Designing a minibinder against muconolactone Delta-isomerase

The binder covers a mostly helical surface of muconolactone Delta-isomerase, where small and nonpolar side chains lie among charged ones. It is an 89-residue minibinder with two helices joined by a loop.

Target sequence: MPHEYLVNIHIQVPASLPPSELDELRRRERDTAQHLAATGHLVRLWRVPGEWANWGLWRAENETELEALLSTLPLRPFMRITVHPTGPHPSDPLATGQ

Starting binder: HELTEAELEAREAELKAQRRELLARIEKARKEEEKVFRRENAKAKKKGKPPVQFDYNASPRLAALFAEYRTLFLRYIVVKDRLDELRAQ

The predicted pose of the binder on its target:
Amino acid sequence: MPHEYLVNIHIQVPASLPPSELDELRRRERDTAQHLAATGHLVRLWRVPGEWANWGLWRAENETELEALLSTLPLRPFMRITVHPTGPHPSDPLATGQ
Amino acid sequence: HELTEAELEAREAELKAQRRELLARIEKARKEEEKVFRRENAKAKKKGKPPVQFDYNASPRLAALFAEYRTLFLRYIVVKDRLDELRAQ
């Protein structure tokens, strides 16, 4: 059964990175995120307002798979990442349905 | 030439199996690298040096394995996309 992780990502690229290269990396990043979603690994994503940063809900078998999945993101070299494993909670409103 | 849905399903299953096997190799390598890293940090501590964080990207072995994983992932998403297209028809 896959585990869930809340992942916080902050992105900072060097000022020396040419804008055209950054645009291509951002396009590839969007494409990769769509595939991670289609394969069930990226469940949800929230932008941190005012920052180049996000929170994501990820599914992976373990942290090793999570790290491997994160390594597929083109912007990975510019990311500062924190990982917060989560599990089921008996008071989760979705778990207390009928 | 176009693959059938059954051929694509077989290829998807094979790529999933290859991904699982590769992840087991990565996990083993990670544990071995962390063990060496912990021994080196202990030696540095005895010499009064500050500990350093384990950096997966500083390991050429792990970097090579992650590159293999990225290749397998790309092959898997190609097959998955083609299956999704067939199933949407």

No affinity measurements support what follows, as both structures and outcomes are predictions. Every edit is to the binder, and each variant is made from and compared with the best design so far, initially the starting binder.

1. What happens with R19Q and L23H in the first helix? Result: Predicted binding is much weaker, and the edits are dropped. Binder Arg19 originally hydrogen-bonds to target His41 and forms a salt bridge with target Glu65, which binder Leu23 also touches. The variant cannot be placed reliably. Losing the positive charge, the nonpolar contact or both could be responsible.

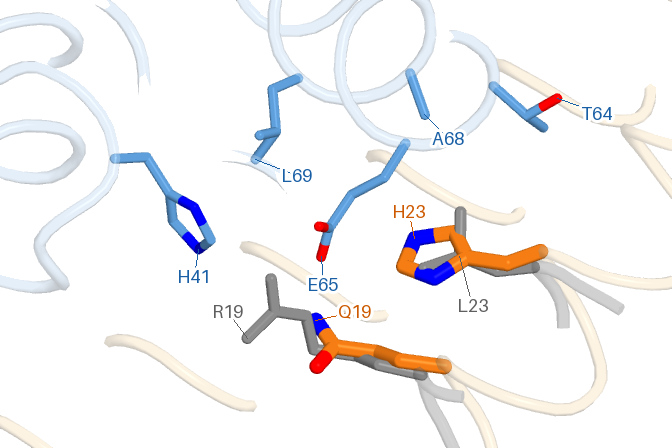
R19Q and L23H near target His41 and Glu65, with old side chains in gray, new ones in orange and target residues in blue. Only one of the repeated predictions is pictured each time, with dashes for its possible hydrogen bonds; only those that persist from model to model count as bonds in the text.

2. How does the binder fare with R20K in the first helix and R70M in the second? Result: The pair greatly weakens predicted binding and is not kept. Binder Arg20 has no consistent contact, whereas binder Arg70 lies against target Ser71 and Thr72. The variant's position is uncertain, but the old contacts make R70M the likelier cause.

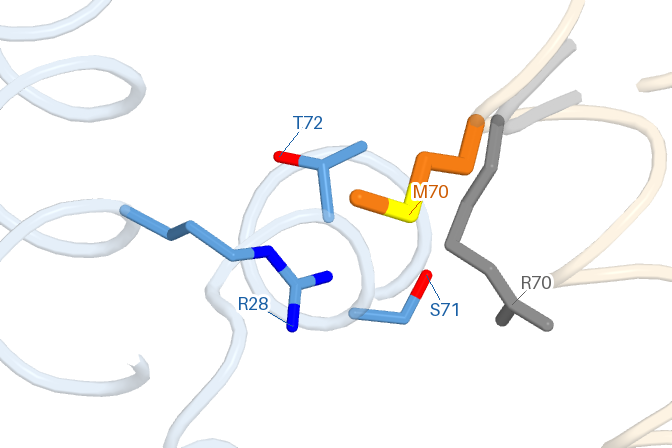
R70M with target Arg28, Ser71 and Thr72.

3. What does R70M do alone? Result: Predicted binding is again much weaker, so Arg70 stays. This edit suffices to leave the binder without a dependable placement. Methionine is long but lacks arginine's charged, polar tip, which may suit the hydroxyl-bearing target Ser71 and Thr72.

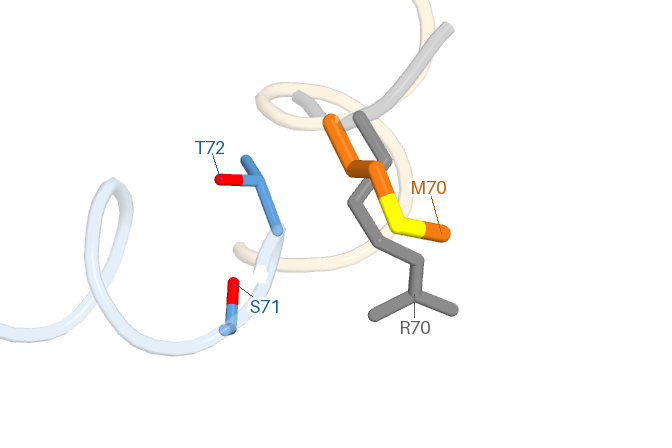
R70M beside target Ser71 and Thr72.

4. What is the effect of D81H, late in the second helix? Result: Predicted binding is about the same, and the edit is left out. Binder Asp81 hydrogen-bonds to target His35, while histidine makes no lasting contact. Binder Lys80 now reaches target Thr39. The hydrogen bond seems dispensable, or that new contact offsets its loss.

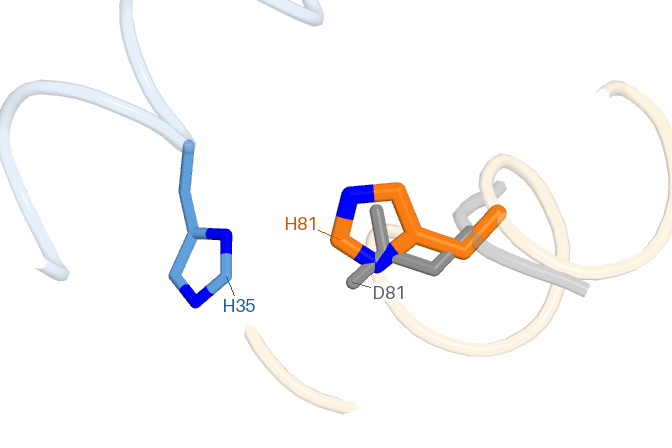
D81H with target His35.

5. What follows from I77F and D81N in the second helix? Result: There is little change in predicted binding, and neither is adopted. Binder Ile77 touches target His35, and phenylalanine extends this to Ala38 and Thr39. Binder Phe73 also reaches target His35, but binder Asn81 loses the hydrogen bond to it. Gains and losses may cancel.

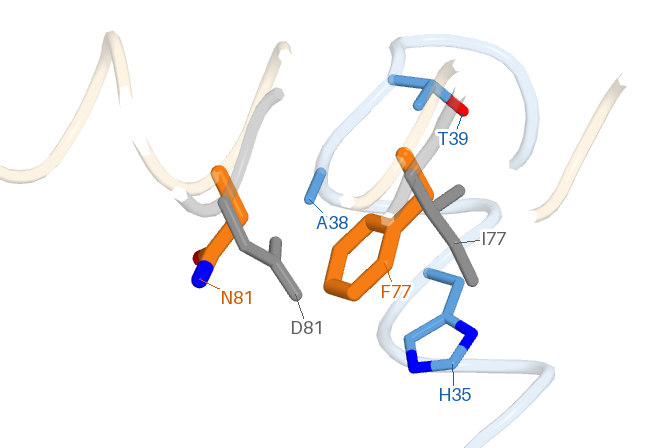
I77F and D81N near target His35, Ala38 and Thr39.

6. How does F73A, midway along the second helix, affect the design? Result: Predicted binding becomes far weaker, so Phe73 is retained. Its ring rests against target Leu36 and Thr72, and with alanine no reliable complex emerges. A methyl group probably cannot fill the space between these two target helices.

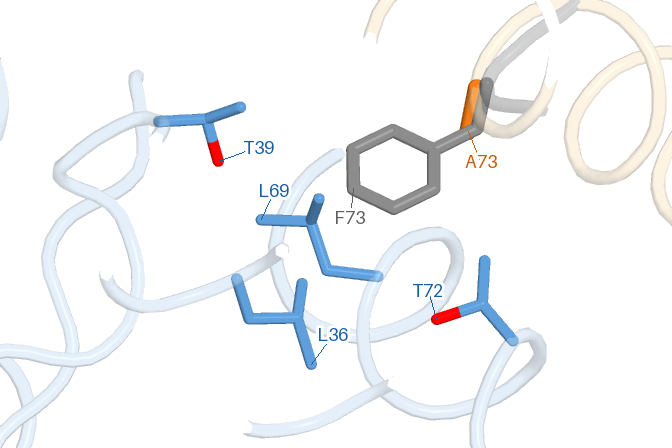
F73A laid onto the earlier design's pose, with target Leu36, Thr39, Leu69 and Thr72.

7. What comes of F66W and D81Q in the second helix? Result: The variant is set aside with much weaker predicted binding. Binder Phe66 originally covers target Glu67, Ala68 and Ser71, but the new arrangement is uncertain. Since other variants tolerate losing the hydrogen bond from binder Asp81, tryptophan's bulk is the main suspect, though it is not tested alone.

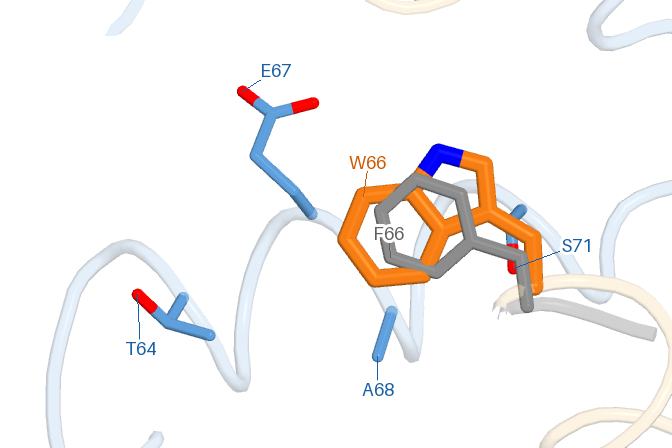
F66W with target Thr64, Glu67, Ala68 and Ser71.

8. What if R70A, F73L and D81N are combined in the second helix? Result: Predicted binding is weaker, and all three are discarded. Binder Ala70 only grazes target Thr72, binder Leu73 meets target His41 instead of Leu36 and Thr72, and binder Asn81 loses the bond to target His35. Binder Tyr69 leaves target Thr72 and hydrogen-bonds to Glu65. The smaller side chains appear to loosen the hold around target Thr72, although the contacts do not explain why this costs less than R70M alone.

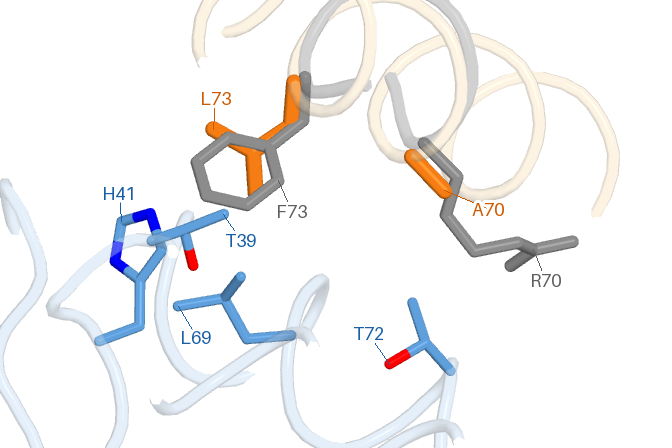
F73L and R70A, with the old binder laid onto the new pose, near target Thr39, His41, Leu69 and Thr72.

9. How do T71V and I77R in the second helix perform? Result: Predicted binding is stronger, making this the best design so far. Binder position 71 has no regular contact before or after. Binder Arg77 keeps isoleucine's contact with target His35 and adds a hydrogen bond to Thr32, while binder Phe73 gains contact with both. Arginine's long stem and polar tip plausibly suit this site, though valine may contribute too.

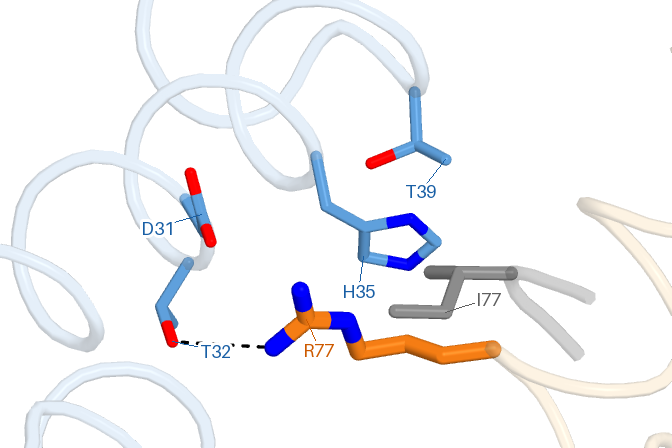
I77R with target Asp31, Thr32, His35 and Thr39.

10. What about E27Y in the first helix, Y56K in the loop and Y76T in the second helix? Result: Together they make predicted binding much weaker and are dropped. Beforehand, binder Glu27 hydrogen-bonds to target Thr64, binder Tyr56 lies against target Glu67, and binder Tyr76 touches target His35. With three contacts altered and no trustworthy placement afterward, no single edit can be blamed.

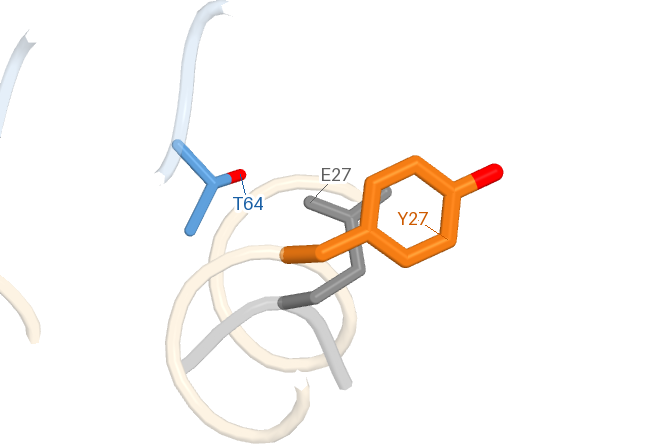
E27Y laid onto the earlier design's pose, beside target Thr64.

11. What does Y69F do in the second helix? Result: It strengthens predicted binding and joins the best design so far. Binder Tyr69 touches target Ala68 and Thr72, and phenylalanine keeps both while adding target Leu69. The only chemical difference is a hydroxyl, which suggests that this largely nonpolar patch prefers a ring with no polar group to bury.

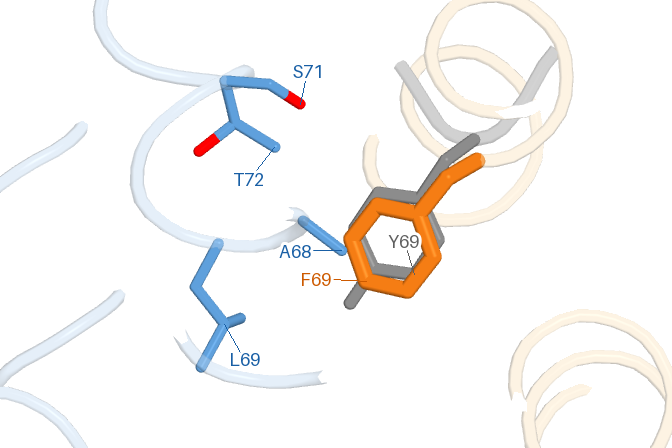
Y69F among target Ala68, Leu69, Ser71 and Thr72.

12. What happens with N57R in the loop and K80F in the second helix? Result: Predicted binding is stronger, and both are carried forward. Binder Lys80 touches target His35, whereas phenylalanine also covers Ala38 and Thr39. Binder Asn57 only brushes target Arg76, and arginine brings a potentially repulsive positive charge near it. Binder Arg30 gains a salt bridge with target Glu63. The ring's wider coverage is a plausible source of the gain, but neither edit is isolated.

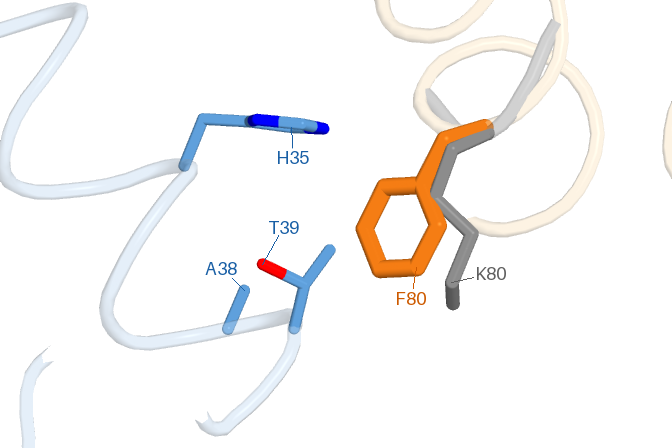
K80F with target His35, Ala38 and Thr39.

13. What is the outcome of E68Q in the second helix? Result: Predicted binding is essentially unchanged, and the binder keeps Glu68. Neither side chain consistently touches the target, so this charge seems to matter little.

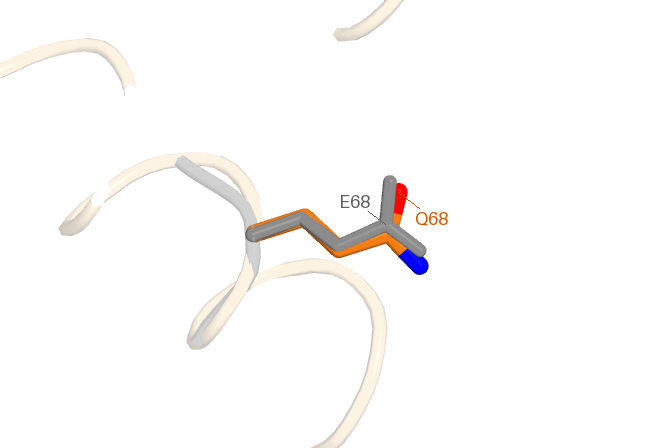
E68Q, with no target residue close enough to be drawn.

14. How does the design respond to F66Y, F69Y and R77F in the second helix? Result: Predicted binding is far weaker, so none is kept. Both tyrosines retain the old contacts, binder position 66 with target Glu67 and Ala68, and binder position 69 with target Ala68, Leu69 and Thr72. Binder Phe77 still touches target His35 but cannot hydrogen-bond to Thr32. Binder Phe73 loses both of those residues and binder Arg30 loses its salt bridge, although binder Asp81 bonds to target His35 again. That missing bond to Thr32 and two hydroxyls on a largely nonpolar patch may share the cost.

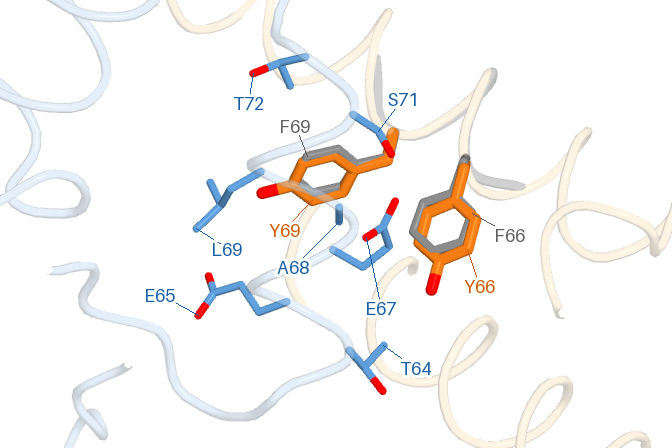
F69Y and F66Y near target Glu67, Ala68, Leu69 and Thr72.

15. What results from E32P and E34L in the first helix and A64P in the second? Result: These edits give stronger predicted binding and enter the best design so far. None of the positions steadily touches the target before or after. In the binder's loop, Gln53 and Arg57 gain hydrogen bonds to the backbone of target Ile81 and Pro77, respectively, and Tyr56 reaches target Ser71. Binder Arg30 loses its salt bridge with target Glu63. Proline restricts the backbone and might reposition the loop, but the contacts do not reveal which edit matters.

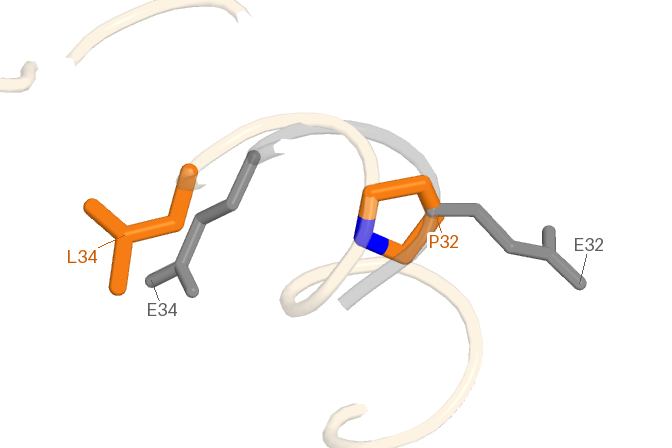
E32P and E34L, with no target residue near enough to show.

16. What do H1P and L3P at the N-terminus, with R11E in the first helix, do? Result: Predicted binding stays about level, and the edits are not taken up. None of these positions makes a persistent target contact in either design, which fits the outcome.

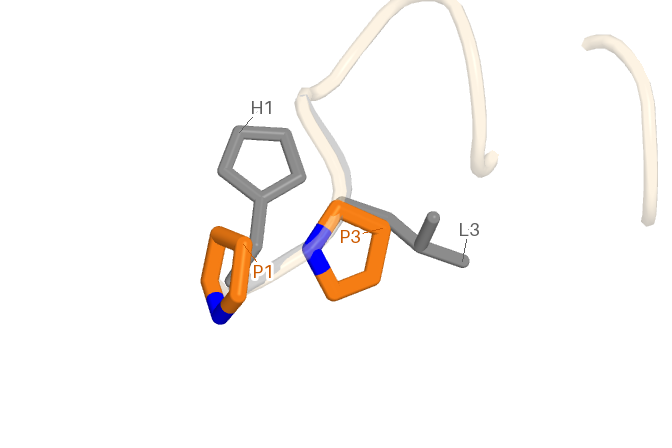
H1P and L3P, with no target residue within drawing range.

17. What is the effect of F54L in the loop with Y76D and F80V in the second helix? Result: The binder shows much weaker predicted binding, and the edits are dropped. Binder Tyr76 and Phe80 both lie against target His35, with Phe80 also covering Ala38 and Thr39, but aspartate and valine hold none of these contacts. The binder sits differently: its position 54, once skimming target Glu67, now touches target Ala38 and Thr39 and forms a backbone-to-backbone hydrogen bond with Ala38. Losing both helix rings may remove an anchor, though F54L could also contribute.

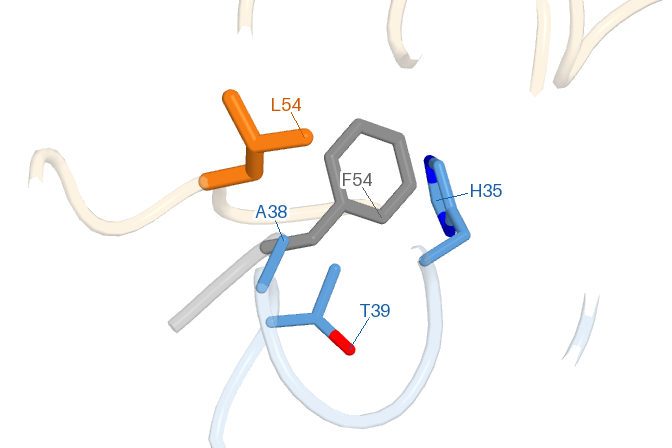
F54L, with the old binder laid onto the new pose, near target His35, Ala38 and Thr39.

The best design overall is variant 15, carrying E32P, E34L, N57R, A64P, Y69F, T71V, I77R and K80F. Its predicted binding is much stronger than the starting binder's, and its interface is modelled with confidence.

Final binder: HELTEAELEAREAELKAQRRELLARIEKARKPELKVFRRENAKAKKKGKPPVQFDYRASPRLAPLFAEFRVLFLRYRVVFDRLDELRAQ

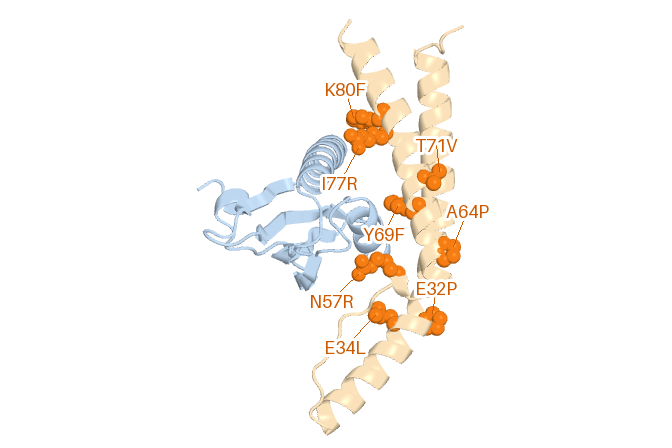
The final complex, with the target pale blue, the binder pale orange and side chains that differ from the start as orange spheres.

The predictions favor a row of rings on the binder's second helix. Phe66 and Phe69 cover the area around target Ala68, Phe73 bridges target Leu36 and Thr72, and Tyr76 and Phe80 lie against target His35. They also favor long, polar-tipped side chains alongside: binder Arg70 over target Ser71 and Thr72, and binder Arg77 bonding to target Thr32.

In the final model, the binder's first helix holds target Thr64 and Glu65 through nonpolar Leu23 and Ile26 and hydrogen-bonding Glu27 and Arg30, the last also pairing with target Glu67. The binder's loop adds Tyr56 against target Glu67 and Ser71, and bonds from Gln53 and Arg57 to the target's backbone.

On the binder, single edits argue against alanine at 73, methionine at 70 and a hydroxyl on the ring at 69. Combined edits suggest, less firmly, avoiding larger rings at 66, small side chains at 76 and 80, and joint replacement of Arg19 and Leu23 or of Glu27, Tyr56 and Tyr76.